# Mutating a minibinder against FliS

The target is the flagellar secretion chaperone FliS from Myxococcota.

Target sequence: MTSPLISVTAAASKYRGVQLQTSSPAQLVVMLYDGILRFVTEAHAAIETDDRARMGDRVGRALAIVDELTATLDPKYAPELAENMTALYGFCKRRLYEANLHRDPQALADVKTAIVPLRDAFASISGK

Starting binder: SEEELFRRFKAALEELLKHPGDRGDPKFRKAYDELKEIVKEVISEKYKPPEDTSPWRKMVANIA

In silico complex, binder last:
């Protein structure tokens, strides 16, 4: 009397919600970086399909994540870390603006270049 | 030392940014590996997450 297809779909939905609520701060950062990478990839695809509205939307979503990560740095606690991360996030924001303005896929590639090593470092710390 | 770690961090970041997007370049790969290892060391010692991570959780939920 079980409906495996319905149960699998509901379980996948609930698993995602439960995983988010139990994720450590480092795991959340990895997920945020993965979001940046996904939106940048989608923005690049939108350039290739000449969909400027979609490209701008995806760039805006990536920018929002970068802004949040920048805002949560604590310069009083770790000033040198905050300074260095702010500079890297600033570079990412500048390239995202350039990508939106000029439809430049290299600017999107630059964001991925800067984010991937950060993502991999946090994943390593979080046990991923 | 902590000063040496951050000096290396800045150097690796600057080197990586000289070669943005050229993942096949050996100089890029070397800078990437150095930056990754420095970040791992720095965040293991110095990273402090925000007191309230609810905004992060909401943001992640909207990525999907």
């Amino acid at each position: 009397m079980t409906s495996p297809l319905i149960s699998v779909t509901a379980a996948a939905s609930k698993y995602r919600g439960v995983q988010l609520q139990t994720s450590s701060p480092a795991q959340l950062v990895v997920m945020l970086y993965d979001g940046i990478l996904r939106f940048v990839t989608e923005a690049h695809a939108a350039i290739e399909t000449d969909d400027r509205a979609r490209m701008g939307d995806r760039v805006g979503r990536a920018l929002a994540i970068v802004d949040e990560l920048t805002a949560t740095l604590d310069p009083k606690y770790a000033p040198e870390l905050a300074e260095n991360m702010t500079a890297l996030y600033g570079f990412c924001k500048r390239r995202l603006y350039e990508a939106n303005l000029h439809r430049d896929p290299q600017a999107l590639a630059d964001v991925k270049t800067a984010i991937v090593p950060l993502r991999d470092a946090f994943a390593s710390i979080s046990g991923k | 030392s902590e000063e040496e770690l951050f000096r290396r961090f800045k150097a690796a970041l600057e080197e990586l940014l000289k070669h943005p997007g050229d993942r096949g370049d050996p100089k890029f790969r070397k800078a990437y590996d150095e930056l990754k290892e420095i970040v791992k060391e720095v965040i293991s010692e110095k990273y402090k997450p925000p007191e309230d991570t609810s905004p992060w959780r909401k943001m992640v939920a909207n990525i999907a």

All structures and effects here are computed predictions, and none has been measured by experiment.

## The first two helices and their partners

I'd call p.Pro20His neutral for predicted binding. At the end of binder helix 1, Pro20 only grazes the target's Phe91, Gln106, Asp110 and Thr113. Histidine hydrogen-bonds to Gln106 but leaves the others, with no apparent net benefit. The starting binder remains the parent sequence, the best so far and the basis for the next mutant.

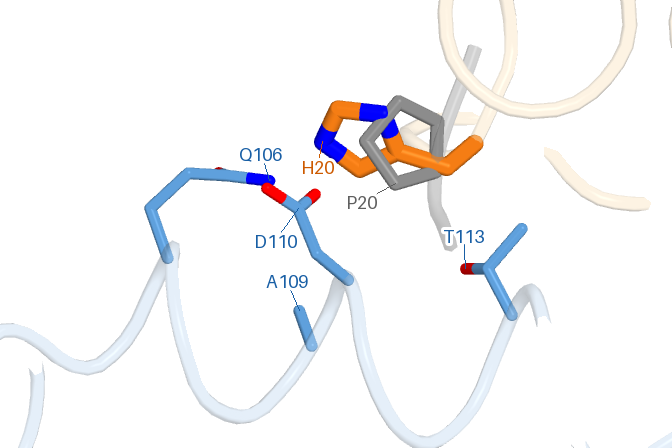
p.Pro20His near target Gln106, Asp110 and Thr113, with the old binder laid onto the new pose (old side chain gray, new one orange, target residues blue). Only one of the repeated predictions is pictured each time, with dashes for its possible hydrogen bonds; the description keeps to bonds found in a majority of the models.

So, the mutant with p.Phe6Leu, p.Ile43Arg, p.Pro50Asn and p.Ile63Thr versus the parent sequence: it is predicted to bind far more weakly, and cannot be placed reliably on the target. In the parent, binder Ile43 meets target Ala121, Phe122 and Ile125, while binder Ile63 meets target Leu32, Gly35, Phe39 and Ile65. Charged or polar groups probably suit these greasy patches poorly, but no mutation can be singled out.

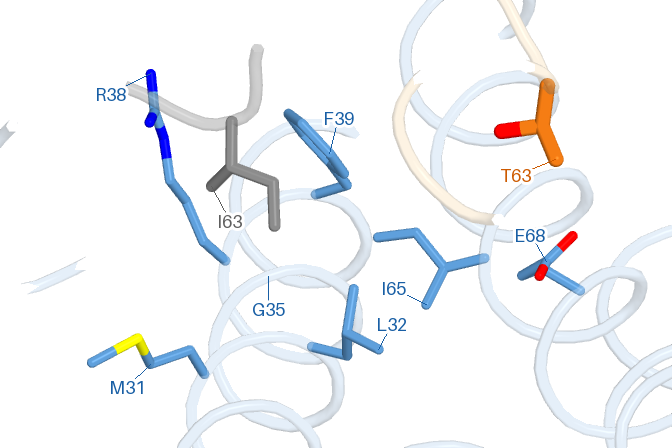
p.Ile63Thr near target Leu32, Phe39 and Ile65, with the mutant laid onto the earlier design's pose.

Following p.Val39Phe, this binder is expected to hold the target about as tightly as the parent sequence. Valine, in helix 2, touches target Leu118 and Ala121. The ring keeps Leu118 and reaches Leu88 and Pro117, but gives up Ala121. This looks like an even trade, and Val39 stays.

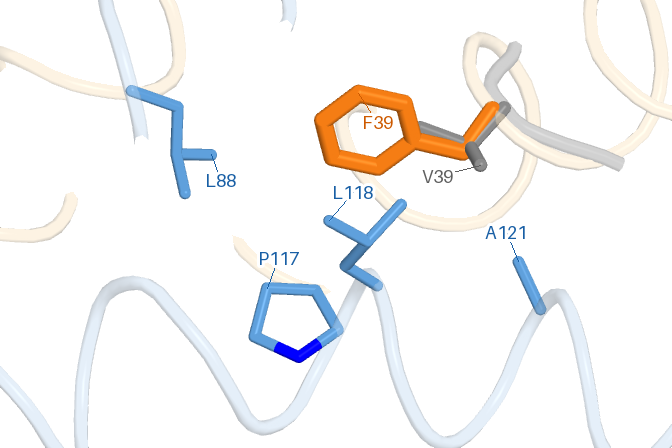
p.Val39Phe among target Leu88, Pro117, Leu118 and Ala121.

Mutation: p.Leu16Phe. Predicted effect on the binder's hold: much tighter. Leucine, in helix 1, reaches only target Thr113, whereas phenylalanine also meets Leu88, Phe91 and Ala114. The larger ring seems to fill a hydrophobic space that leucine leaves open. Binder Tyr32 also gains a hydrogen bond to the Thr113 backbone, though some helix 2 contacts with target Val116 and Ala121 fade. This mutant becomes the parent sequence.

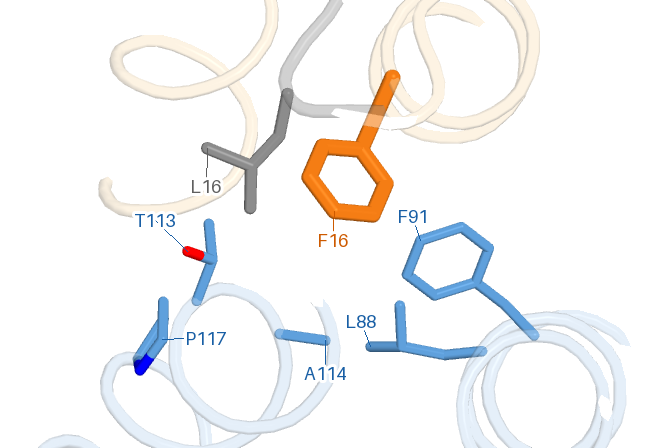
p.Leu16Phe beside target Leu88, Phe91, Thr113 and Ala114.

I'd call p.Lys36Glu a loser for predicted binding. Either side chain rests against target Pro117 from helix 2, but glutamate brings a negative charge close to target Asp120. Repulsion is a likely cause, and binder Tyr32 loses its hydrogen bond too. Lys36 stays.

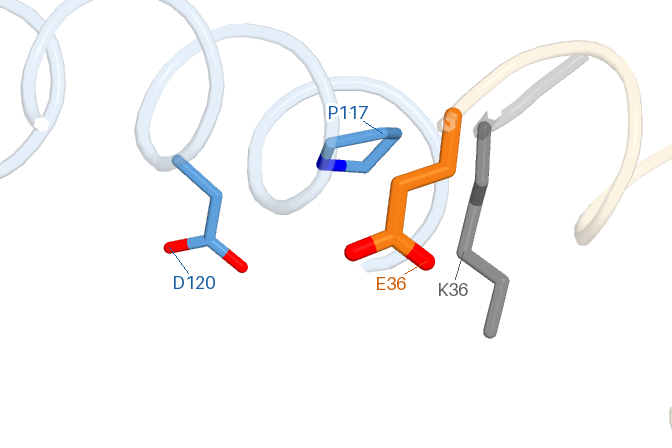
p.Lys36Glu near target Pro117 and Asp120.

## Loops and flanking helices

So, p.Asp22Ala versus the parent sequence: they are predicted to bind about the same. Neither side chain at this binder loop position makes lasting contact with the target, which probably explains the indifference. The mutation is not kept.

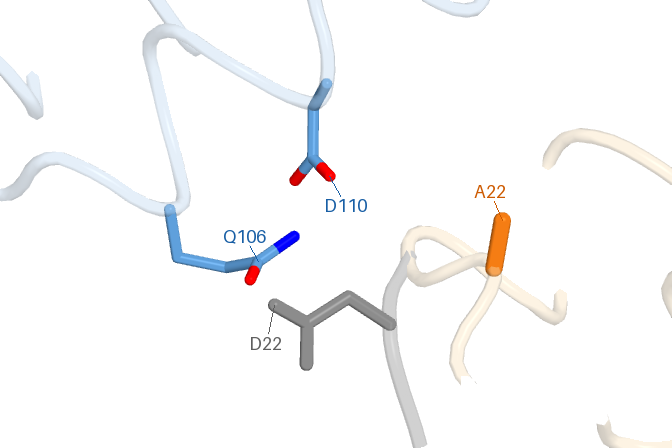
p.Asp22Ala with target Gln106 and Asp110.

Following p.Asp22Glu, p.Val42Ile, p.Pro50Ala and p.Ile63Ser, the binder is expected to bind far less tightly, and the model finds no dependable arrangement for the complex. In the parent, binder Val42 touches target Leu81 and binder Pro50 only brushes target Thr72. I suspect the small, polar serine in helix 3, which replaces isoleucine's hydrophobic contact with target Leu32, Phe39 and Ile65, though its effect is not isolated.

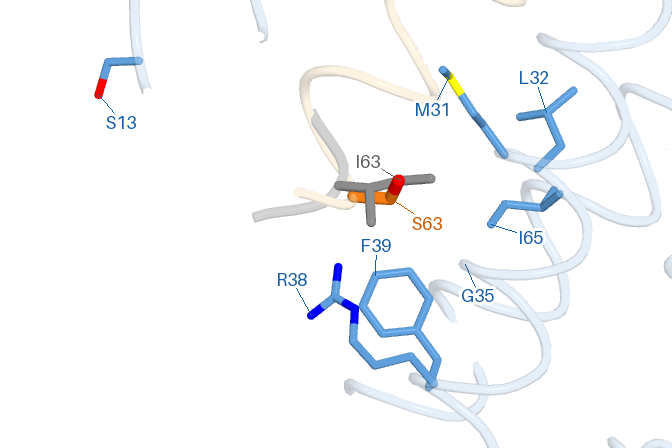
p.Ile63Ser near target Leu32, Gly35, Phe39 and Ile65.

Mutations: p.Phe6Gln, p.Tyr32Glu, p.Lys48Ile and p.Trp56Gln. Predicted effect on the hold: much looser. Binder positions 6 and 48 keep their partners, and Gln6 adds a hydrogen bond to target Asn84. But binder Glu32 loses target Thr113 and scarcely reaches Pro117. Binder Gln56 hydrogen-bonds to target Thr72 while giving up Pro25, Leu28, Val29 and Leu69, and binder Phe16 slips off target Leu88 and Phe91. The new polar contacts apparently cannot repay the combined loss of packing. The parent sequence stands.

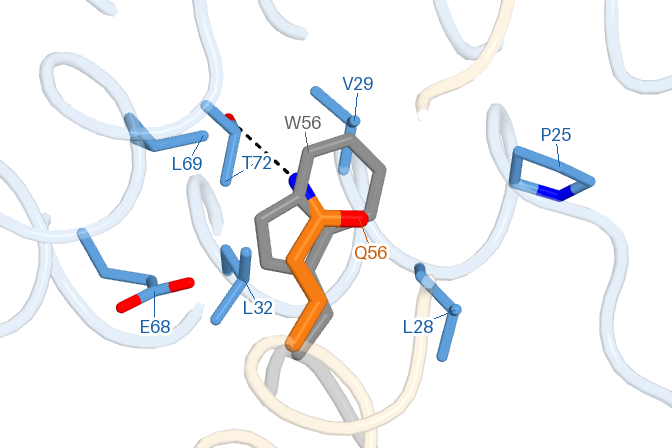
p.Trp56Gln among target Pro25, Leu28, Leu32, Glu68 and Thr72.

I'd call p.Pro20Ile a winner for predicted binding, by a large margin. Where proline only skims the surface, isoleucine settles against target Phe91, Asp110 and Thr113. Its branched hydrocarbon seems to fit this patch as histidine does not, even though binder Phe16 loses touch with target Leu88 and Phe91. This mutant is the new parent sequence.

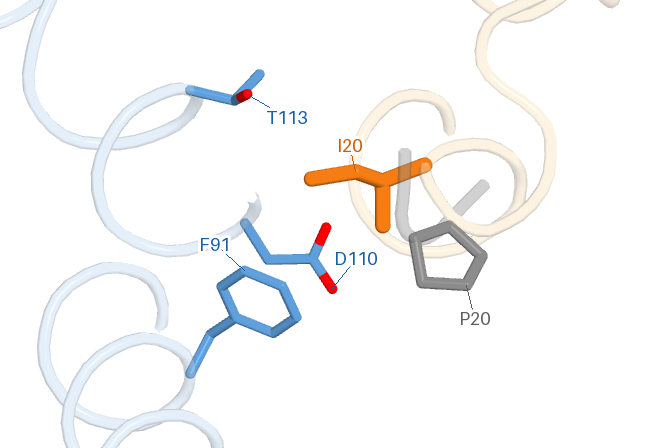
p.Pro20Ile against target Phe91, Asp110 and Thr113, with the old binder laid onto the new pose.

So, p.Glu51Phe versus the parent sequence: the mutant is predicted to bind more weakly, and is dropped. Neither residue at this loop position stays in touch with the target, so local contacts do not explain the result. Elsewhere, binder Lys10 loses a salt bridge to target Glu83, and binder Tyr32 loses its hydrogen bond.

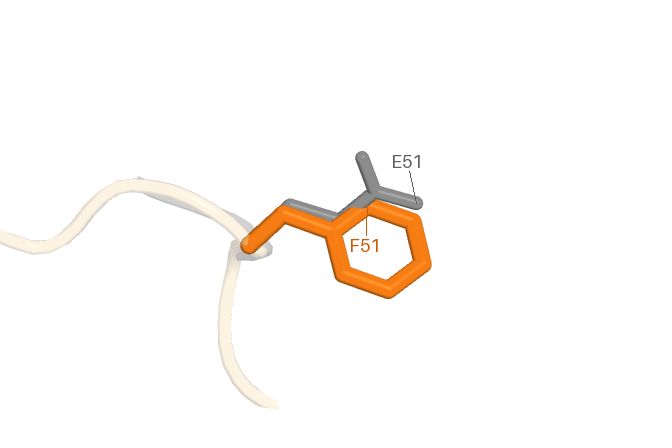
p.Glu51Phe, with no target residue close enough to draw.

Following p.Phe6Arg, p.Phe9Glu, p.Ile20Gly and p.Tyr47Pro, binding is expected to be far weaker, with no trustworthy model of the complex. In the parent, these binder side chains cover target Glu80 and Leu81, Asn84, the Phe91 patch, and Phe122, respectively. Stripping so much nonpolar surface at once is a plausible cause, but the blame cannot be divided.

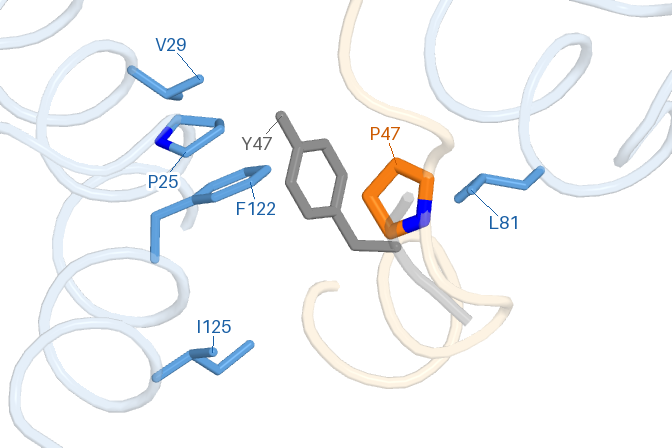
p.Tyr47Pro near target Pro25, Phe122 and Ile125.

## Around target Asp110 and Asn84

Mutation: p.Arg23Lys. Predicted effect on the hold: neither tighter nor looser. From the loop after helix 1, arginine forms a salt bridge with target Asp110 and hydrogen-bonds to Thr113 and the Ala109 backbone. Lysine keeps the salt bridge and leans on Thr113, suggesting that the charge matters more than those hydrogen bonds. The parent sequence keeps arginine.

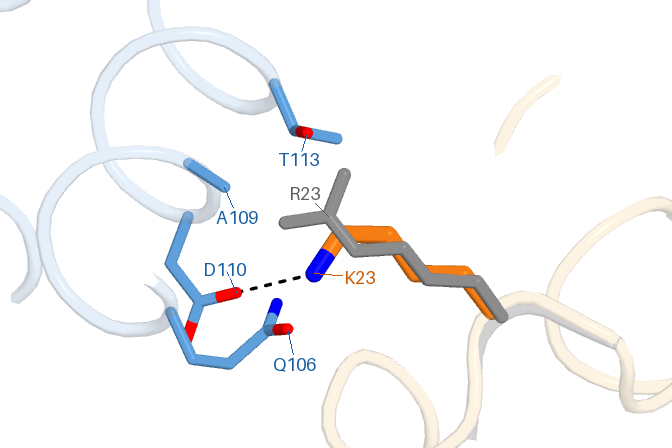
p.Arg23Lys near target Ala109, Asp110 and Thr113.

I'd call p.Ile20Ala a loser for predicted binding. Alanine still touches target Phe91 but falls short of Asp110 and Thr113. Together with the proline and histidine results, this suggests that the site favors a sizeable aliphatic side chain. Ile20 stays.

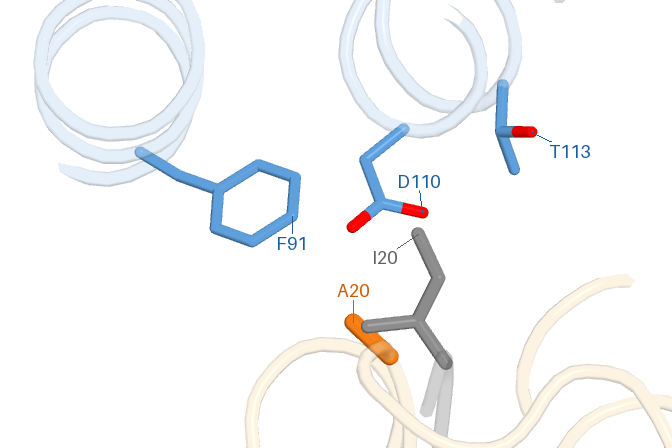
p.Ile20Ala beside target Phe91, Asp110 and Thr113.

So, the mutant with p.Phe9Leu, p.Leu13Lys, p.Arg23Lys and p.Trp56Leu versus the parent sequence: it is predicted to bind more tightly, and all these mutations are carried forward. In helix 1, Leu9 keeps the contact with target Asn84. Binder Lys13 still lies along target Asn84 and Leu88, now reaching Ala87 and hydrogen-bonding to Asn84. Its long stem and polar tip seem suited to this mixed surface.

Binder Leu56 retains only target Leu28 and Thr72 from tryptophan's broad footprint, so the big ring is dispensable in this setting. Binder Phe16 regains target Leu88, while the Lys10 salt bridge and Tyr32 hydrogen bond disappear. Since p.Arg23Lys alone is neutral, the gain probably comes from among the other mutations, with none individually credited.

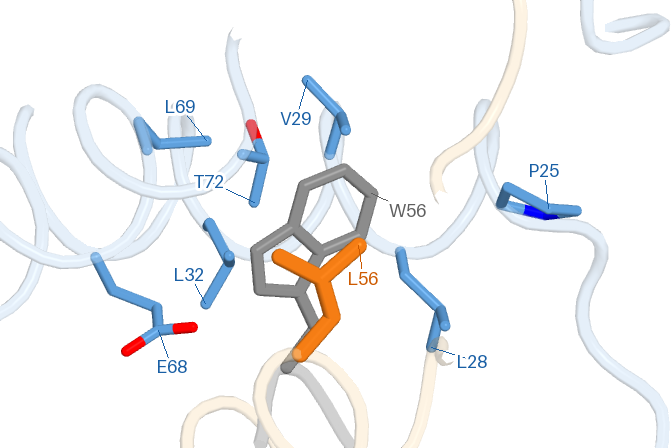
p.Trp56Leu among target Pro25, Leu28, Leu32 and Thr72.

## Helix 3 and the connecting loops

Following p.Pro55Asn, the binder is expected to bind about as tightly as the parent sequence. Early in helix 3, both side chains merely graze target Glu68, so little seems to be at stake. Pro55 stays.

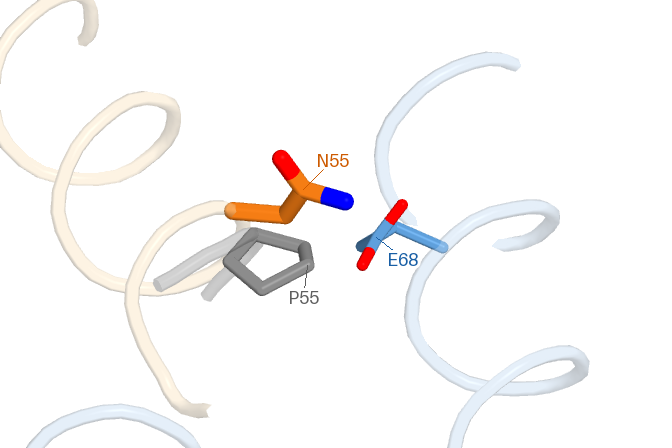
p.Pro55Asn beside target Glu68.

Mutation: p.Lys23Arg. Predicted effect on the hold: essentially unchanged. Arginine restores the hydrogen bonds to target Ala109 and Thr113 and keeps the Asp110 salt bridge. Again the two positive side chains look interchangeable, and the parent sequence keeps lysine.

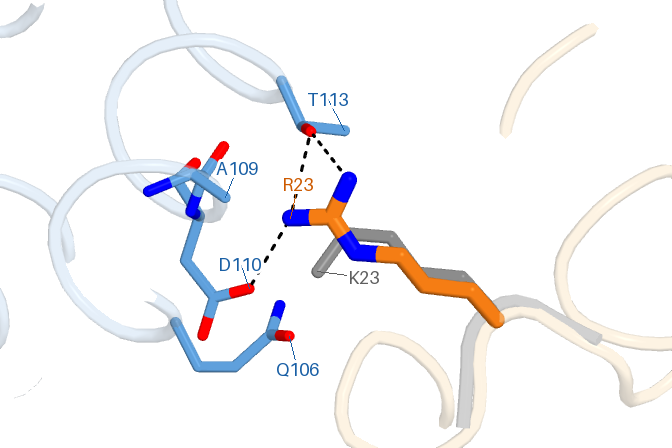
p.Lys23Arg near target Ala109, Asp110 and Thr113.

I'd call p.Tyr47Ile a loser for predicted binding, and a heavy one. From the loop after helix 2, tyrosine spans target Ala26, Phe122 and Ile125. Isoleucine only brushes target Tyr77 and Phe122, and binder helix 3 loses some contact with target Pro25 and Leu28. Hydrophobicity alone seems insufficient here without the ring's reach. Tyr47 stays.

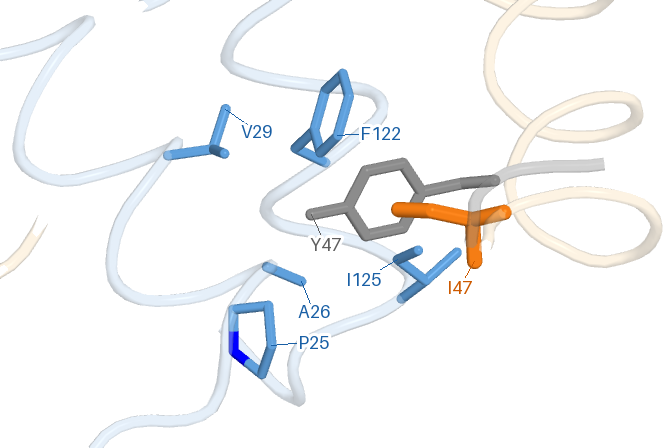
p.Tyr47Ile near target Ala26, Phe122 and Ile125.

## What FliS asks of a binder

The best design carries p.Phe9Leu, p.Leu13Lys, p.Leu16Phe, p.Pro20Ile, p.Arg23Lys and p.Trp56Leu. It has a confidently modelled interface and is predicted to bind far more tightly than the starting binder.

Final binder: SEEELFRRLKAAKEEFLKHIGDKGDPKFRKAYDELKEIVKEVISEKYKPPEDTSPLRKMVANIA

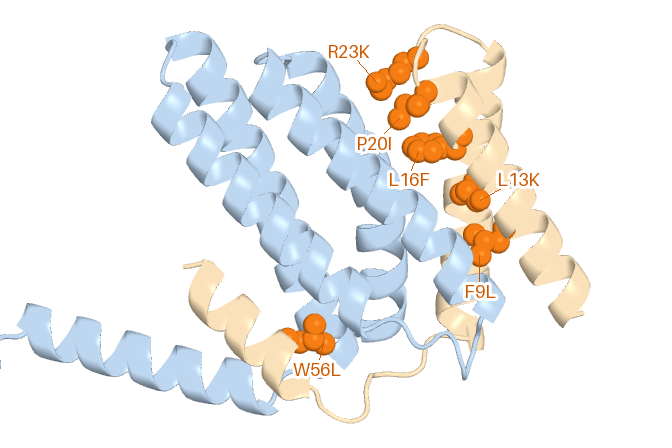
The whole final complex, with the target pale blue, the binder pale orange and side chains that differ from the start as orange spheres.

The predictions most clearly favor hydrophobic side chains that fill the target surface around Leu88, Phe91 and Thr113: an aromatic ring at binder position 16 and a branched aliphatic group at 20. They also favor the reach of binder Tyr47 toward target Phe122 and Ile125. Either lysine or arginine serves at binder position 23, opposite target Asp110.

Evidence from combined mutants is less direct. It supports keeping binder Tyr32 by target Pro117, binder Ile43 by target Phe122, and binder Ile63 by target Leu32, Phe39 and Ile65, and it supports Leu9, Lys13 and Leu56 as a set. Binder positions 22, 39 and 55 tolerate the single substitutions tried.

The predictions disfavor a negative charge at binder position 36 near target Asp120, smaller side chains at 20 or 47, phenylalanine at 51, and making several hydrophobic contacts polar at once. An extra hydrogen bond alone is no assurance of tighter predicted binding.